# Shaping an antibody against nucleoid-associated protein KTR9_0362

A surface crowded with carboxylates is awkward to bind, because covering them displaces water that they hold tightly. The site on nucleoid-associated protein KTR9_0362, from Actinomycetes, posed this problem: an acidic loop ran into a helix, with nonpolar side chains among the charges. The binder was an antibody Fv. All structures and binding outcomes here were computed, not measured.

Target sequence, possibly one domain of the protein: MAGLLAQAQQMQEKLLSAQNEIAATEVVGSAGNGLVTVTGNGTGEVTAVTIDPKVVDPDDVETLQDLLLGALADLSEKREQLASEKMGPLAGGLGGGLPGLGG

Starting antibody: VH: EVQLVQSGAEVKKPGESLKISCKGSGYRFNINRIGWVRQMPGKGLEWMGIINSKKDETRYSPSFQGQVTISADKSISTAYLQWSSLKASDTAMYYCARLLFLRKSYPFWGQGTLVTVSS VL: DIVMTQSPDSLAVSLGERATINCKSSQSLYDSDYNFNLLAWYQQKPGQPPKLLIYWASTRASGVPDRFSGSGSGTDFTLTISSLQAEDVAVYYCQQGYSSPLTFGQGTKVEIK

Predicted complex (target, then binder):
């Protein structure tokens, strides 16, 4: 009984530490070989967007839209990889399959 | 949401004239760069030419130069392809498509206009 | 005029298997101003207009499944369908956007074996 409580408390501390590390990690998604980038943290917040002026064309807004969607998708993929990396060791202790805690 | 709607199928005789249309609609649509593509029955795609209506410029494939006229009416968001004298060899499906300048490719296509020219 | 040559002319592939289509241009399609290869891939099903799959040789257009990928540079390009689905039966075309007149490859018909 006491050993199970201590083990549960230790697991809770590891989960909280992993969540904090994910939230503090900067993740960058990009598209078009860096023509558009989107920066966020591991919890889903987007903090910056960069757009190369070469892709700003009033007669071709659709390409910029696609590049933005691509950069956001890349960010999401990298965020999932971060969550898997940080939560994977903990999943073995929880019986597998702990989902990412970000967005 | 971007749509290119072409005029209906045409059945013509050799020597007759024809003007087919391609009307654009949708949020933030423009007809600034509309190209025309021919596809003869059972064959591949052939680029015919393009109009840049913002600059009043038209370019033709050498194979189609002098054979057709590409034009546009910006006030009704419509591009046109026309023949002064059709030939039986003009029997084909004709597509309009909007070029995106940065991509140099066509993400938006009309549904096609079938033109049949026979005696 | 830039000549675009596809190979093979037709291809039969089992469901779930990889399909590979090659496209070769008679001159380089690399645009140094934008740092892209101006090569696009289209899918055309019977009775339908072409649908853009890939632009800039390797950039997937919006809404295109990730089983479609493009690769290559300069004069040699490849479209790959990593796991062929029934709905992928179509004719595929490459297109250069480097110089006027724009030109298409002759097409590659993909069928289920």
């Amino acid at each position: 009984m006491a050993g199970l409580l201590a083990q549960a408390q230790q697991m809770q501390e590891k989960l909280l530490s992993a969540q904090n590390e994910i939230a503090a990690t900067e993740v960058v998604g990009s598209a078009g070989n860096g023509l558009v980038t989107v920066t966020g943290n591991g919890t889903g917040e987007v903090t910056a967007v960069t757009i190369d002026p070469k892709v700003v064309d009033p007669d071709d807004v659709e390409t910029l839209q696609d590049l933005l969607l691509g950069a956001l998708a890349d960010l999401s993929e990298k965020r999932e990889q971060l969550a898997s990396e940080k939560m994977g060791p903990l999943a073995g202790g929880l019986g597998g399959g702990l989902p990412g805690l970000g967005g | 949401e971007v749509q290119l709607v072409q005029s209906g199928a045409e059945v013509k005789k050799p020597g007759e004239s024809l003007k087919i249309s391609c009307k654009g609609s949708g949020y933030r649509f423009n007809i600034n760069r509309i190209g025309w593509v021919r596809q003869m029955p059972g064959k591949g795609l052939e680029w015919m030419g393009i109009i840049n209506s913002k600059k009043d410029e038209t370019r033709y494939s050498p194979s189609f130069q002098g054979q057709v006229t590409i034009s546009a009416d910006k006030s009704i968001s419509t591009a046109y392809l026309q023949w002064s004298s059709l030939k039986a060899s003009d029997t084909a499906m004709y597509y309009c498509a909007r070029l995106l300048f940065l991509r140099k490719s066509y993400p938006f296509w009309g549904q096609g206009t079938l033109v049949t020219v026979s005696s | 005029d830039i000549v675009m040559t596809q190979s093979p002319d037709s291809l039969a592939v089992s469901l779930g298997e990889r399909a590979t289509i090659n496209c070769k241009s008679s001159q380089s399609l690399y645009d140094s101003d934008y740092n892209f290869n101006l090569l696009a891939w289209y899918q055309q099903k019977p009775g339908q207009p072409p649908k853009l799959l890939i632009y800039w040789a390797s950039t997937r257009a919006s809404g295109v499944p990730d089983r479609f990928s493009g690769s290559g540079s300069g004069t040699d390009f490849t479209l790959t369908i990593s796991s062929l689905q029934a709905e992928d039966v179509a004719v595929y075309y490459c297109q250069q956007g480097y110089s006027s007149p724009l030109t298409f490859g002759q097409g590659t018909k993909v069928e289920i074996k």

Numbering runs sequentially along each chain. Antibody residues are marked VH or VL, and unmarked residues belong to the target. Each round was built on, and compared with, the best design so far.

## Round 1: CDR-L1

VL p.Asn35Thr left predicted affinity about the same. Both small polar side chains only grazed Asn33, so little seemed to depend on the choice. The starting design stayed.

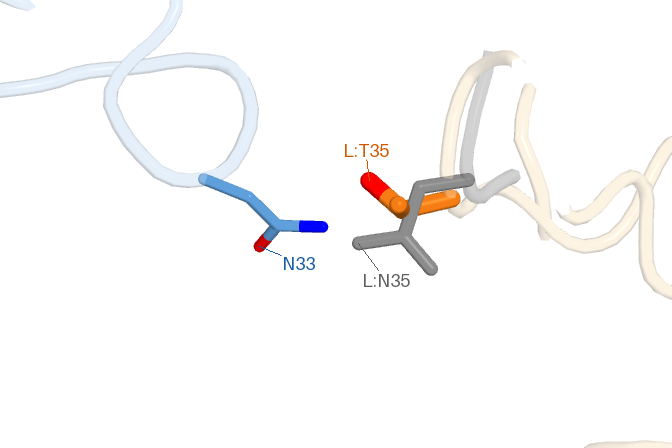
VL p.Asn35Thr beside Asn33, with the old side chain gray, the new one orange and target residues blue. Throughout, dashed lines are the polar contacts of just the one model drawn; the description keeps to bonds found in a majority of the models.

## Round 2: CDR-L2

With VL p.Trp56Asn, computed binding went down. The tryptophan had rested against Thr63 and Leu67 on the helix, whereas the variant could not be placed reliably. A small amide probably could not replace the broad indole surface. The swap was dropped.

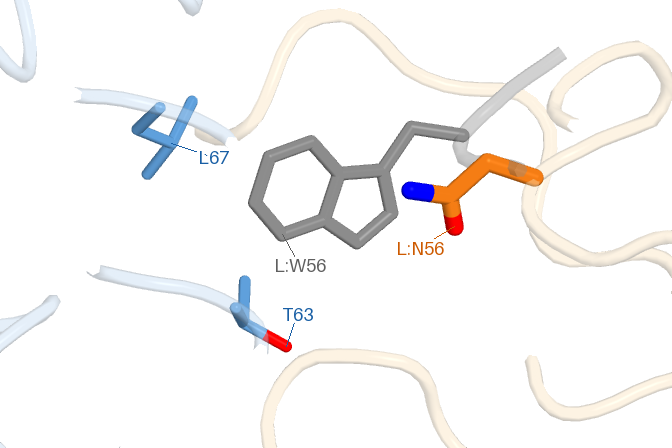
VL p.Trp56Asn with Thr63 and Leu67.

## Round 3: CDR-H1

VH p.Asn30Tyr made little difference to the calculation and was not kept. The asparagine had brushed Asp59, and the larger tyrosine found no lasting partner, suggesting a position at the rim of the interface.

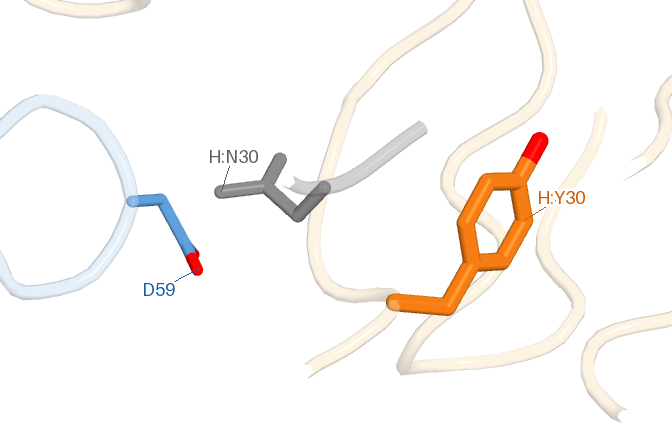
VH p.Asn30Tyr near Asp59.

## Round 4: CDR-H1 and CDR-L2

VH p.Asn32Pro / VL p.Ala61Arg gave much higher predicted affinity and became the best design so far. The local contacts did not explain this: proline gave up the asparagine's hydrogen bond to Asp59, and arginine, like alanine, merely skimmed Asp66.

Elsewhere, the backbone of VL Tyr34 gained a hydrogen bond to Lys54, VL Phe36 settled against Lys54, and VL Tyr55 against Asp66. VH Arg103 lost its salt bridge to Asp66. Proline may have stiffened its loop, or arginine may have suited the acidic surroundings, but neither swap could be credited alone.

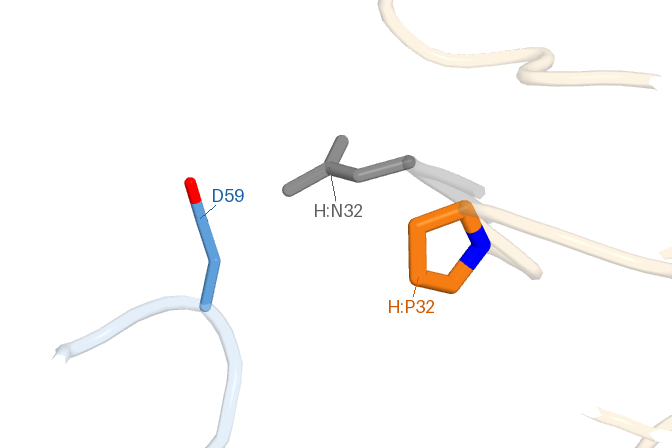
VH p.Asn32Pro near Asp59.

## Round 5: CDR-H3 and CDR-L1

Computed binding held roughly level with VH p.Phe101Asp / VL p.Phe36Ile. The aspartate retained the backbone hydrogen bond to Asp60 but brought a negative charge close to Asp57. Isoleucine lost the phenylalanine's packing on Leu35 and Lys54, and the backbone hydrogen bond to Lys54 passed from VL Tyr34 to VL Asp33. Why the apparent drawbacks cost so little was unclear. Neither swap was retained.

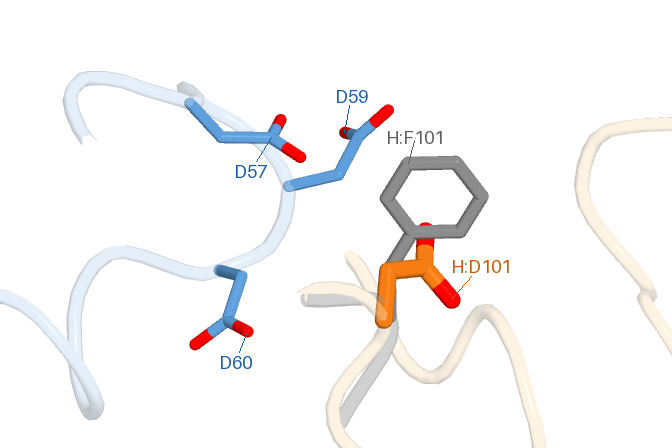
VH p.Phe101Asp with Asp57, Asp59 and Asp60.

## Round 6: CDR-H3

VH p.Phe101Lys was favored by the calculation and carried forward. Phenylalanine had engaged the target only through its backbone hydrogen bond to Asp60. Lysine kept that bond, lay along Asp57, and formed salt bridges with Asp57 and Asp59. A flexible, positively charged side chain appeared to make use of an acidic loop that neither phenylalanine nor aspartate could complement.

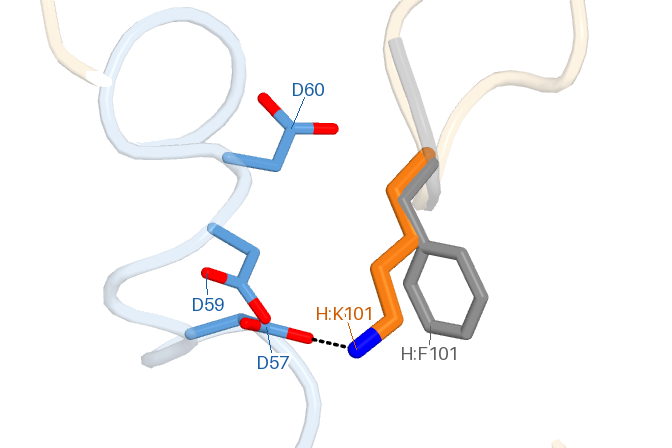
VH p.Phe101Lys with Asp57, Asp59 and Asp60.

## Round 7: CDR-H3 and CDR-L2

Predicted affinity was far lower for VH p.Leu102Trp / VL p.Arg61Tyr, and both swaps were discarded. The leucine had nestled among Val55, Asp57, Asp60 and Thr63, with its backbone hydrogen-bonded to Asp60, while the arginine had only grazed Asp66. No dependable bound arrangement emerged for the variant. Tryptophan may have been too bulky for the leucine's niche, although losing the positive charge could also have mattered.

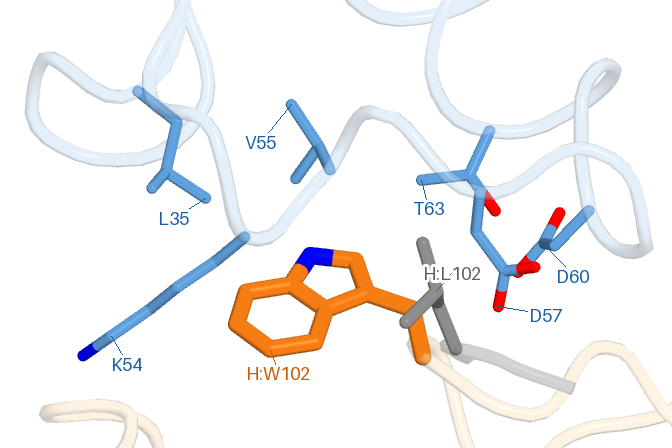
VH p.Leu102Trp among Val55, Asp57, Asp60 and Thr63.

## Round 8: CDR-H3

VH p.Arg103Met sent computed binding up and joined the best design so far. Arginine had hydrogen-bonded to Thr63 and the backbone of Glu62, and had packed against Thr63 and Asp66. Methionine kept only the packing. Arginine's salt bridge had already gone in round 4, so its remaining hydrogen bonds may not have repaid the cost of shedding water from a charged group. Methionine would cover the same patch without that cost.

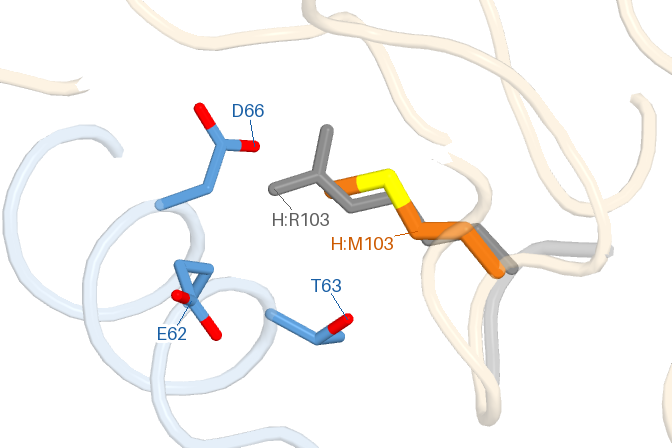
VH p.Arg103Met with Glu62, Thr63 and Asp66.

## Round 9: CDR-L2

The calculation disfavored VL p.Thr59Phe. Both side chains lay against Gly32, but with phenylalanine the neighboring VL Ser58 lost its hydrogen bond to Asn33. The ring may have nudged the loops apart without finding new partners. Threonine stayed.

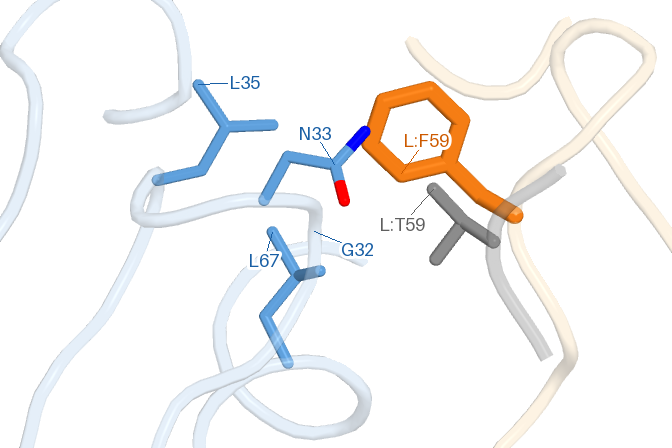
VL p.Thr59Phe with Gly32, Asn33, Leu35 and Leu67.

## Round 10: VL framework

Computed binding fell sharply with VL p.Tyr55Asn. Tyrosine had both packed against Asp66 and hydrogen-bonded to it, whereas the shorter asparagine made no lasting contact.

The interface also shifted. VL Arg61 gained a salt bridge to Asp66, VL Ser62 met Gly70, and VH Lys101 moved its packing from Asp57 to Asp59. VH Phe108 came away from Glu62, and VL Phe36 from Leu35. The tyrosine seemed to help seat the whole antibody, and it was retained.

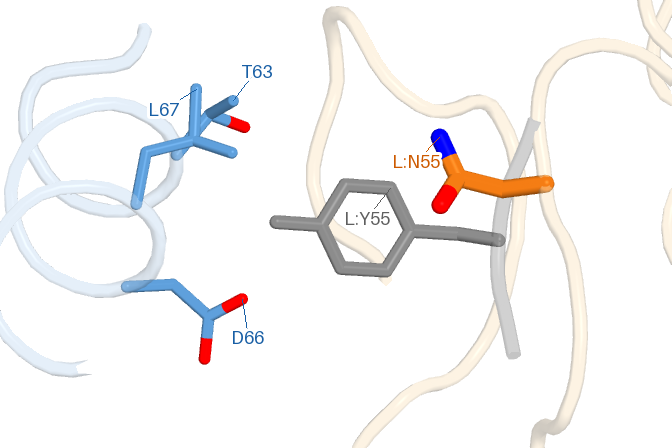
VL p.Tyr55Asn with Thr63, Asp66 and Leu67.

## Round 11: CDR-L2

VL p.Trp56Leu / VL p.Arg61Asn was strongly disfavored by the calculation and set aside. By then the tryptophan spanned Leu35, Val55, Thr63 and Leu67, while the arginine still only skimmed Asp66. The variant's placement was too uncertain to assign contacts. Together with round 2, this suggested a need for a broad ring, though the arginine's removal could have shared the blame.

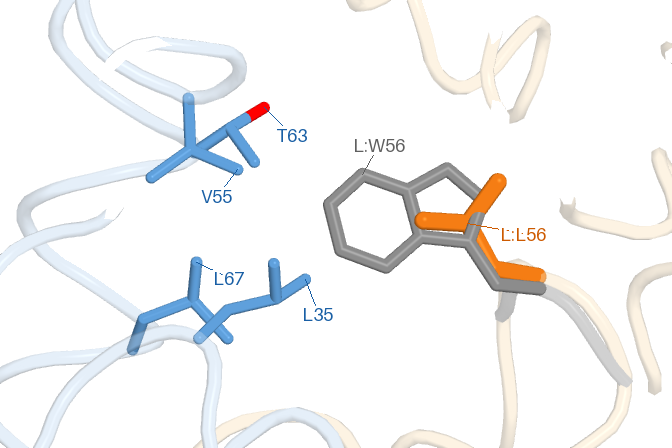
VL p.Trp56Leu, with the variant laid onto the earlier design's pose, near Leu35, Val55, Thr63 and Leu67.

## Round 12: CDR-H3 and CDR-L1

For VH p.Met103Arg / VL p.Phe36Val, predicted affinity was lower. Arginine restored the hydrogen bonds to Thr63 and the Glu62 backbone and kept the packing on Thr63 and Asp66. Valine lost the ring's contacts with Leu35 and Lys54. Reversing the swap from round 8 probably contributed, but the valine's share remained unknown. Neither swap was kept.

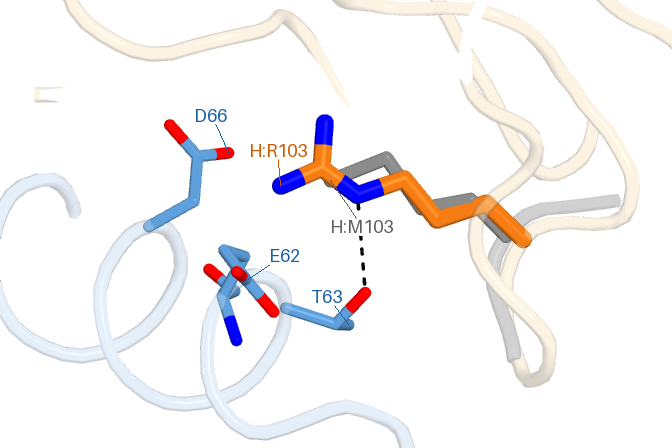
VH p.Met103Arg with Glu62, Thr63 and Asp66.

## Round 13: CDR-H1

VH p.Tyr27Trp left computed binding essentially unchanged and was not adopted. Tyrosine had just reached Gln65, and tryptophan held no steady contact, so the extra aromatic surface apparently went unused.

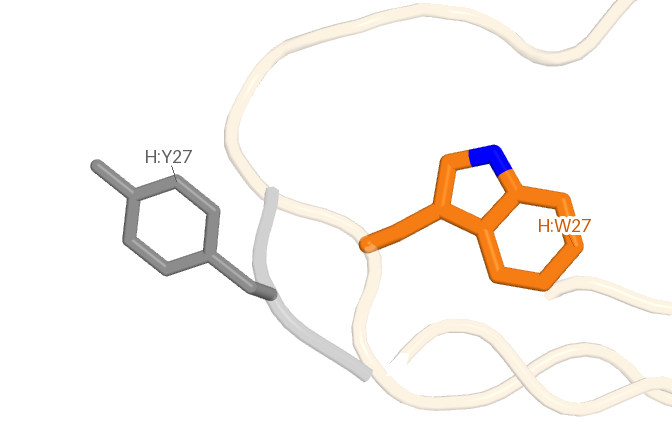
VH p.Tyr27Trp, with the old binder laid onto the new pose and no target residue close enough to draw.

## Round 14: CDR-H1

The calculation was indifferent to VH p.Arg28Phe. Arginine had lightly brushed Pro58, Val61 and Glu62 without forming a salt bridge, and phenylalanine did not settle on any of them. There seemed little to lose or gain, and arginine stayed.

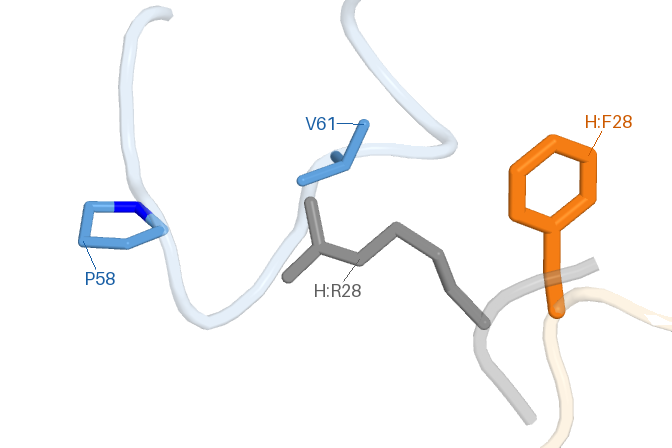
VH p.Arg28Phe near Pro58 and Val61.

## Round 15: CDR-H3

Predicted affinity was about the same after VH p.Phe108Met, which was not carried forward. The ring had leaned on Glu62, and methionine lost that contact, suggesting that it had contributed little.

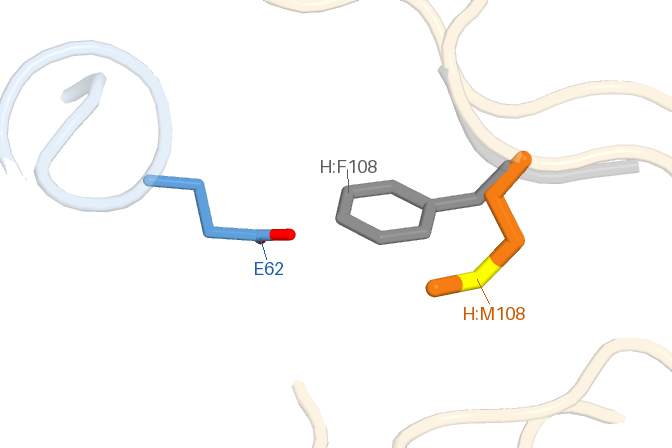
VH p.Phe108Met near Glu62.

## The resulting design

The best design overall came from round 8 and carried VH p.Asn32Pro / VH p.Phe101Lys / VH p.Arg103Met / VL p.Ala61Arg. Its predicted affinity was much higher than at the start, and its interface was modelled with confidence.

Final antibody: VH: EVQLVQSGAEVKKPGESLKISCKGSGYRFNIPRIGWVRQMPGKGLEWMGIINSKKDETRYSPSFQGQVTISADKSISTAYLQWSSLKASDTAMYYCARLLKLMKSYPFWGQGTLVTVSS VL: DIVMTQSPDSLAVSLGERATINCKSSQSLYDSDYNFNLLAWYQQKPGQPPKLLIYWASTRRSGVPDRFSGSGSGTDFTLTISSLQAEDVAVYYCQQGYSSPLTFGQGTKVEIK

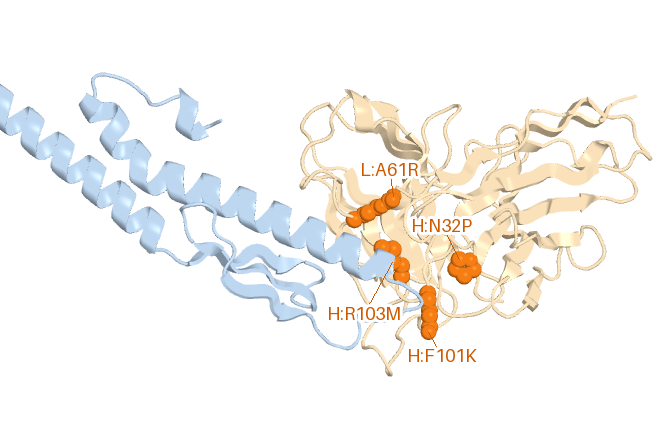
The final complex, with the target pale blue, the antibody pale orange and the side chains that differ from the start as orange spheres.

## What this target wants

The predictions favored positive charge where it could pair directly with carboxylates: VH Lys101 with Asp57 and Asp59, alongside the untested salt bridges from VH Lys54 to Asp59 and VH Arg98 to Glu62. Over Thr63 and Asp66, they preferred neutral, flexible VH Met103 to arginine.

They also favored broad VL Trp56 on the patch around Leu67, and VL Tyr55, whose ring and hydroxyl suited Asp66. VH Leu102 beside Val55 and Asp60 looked worth preserving, although it was never changed alone. VH Pro32 and VL Arg61 were supported only as a pair.

The calculations argued against shrinking the aromatics at VL 55 and 56, against a bulky ring at VL 59 and, less certainly, against one at VH 102. The swaps tried at VH 27, 28, 30 and 108 and VL 35 offered no clear computed gain.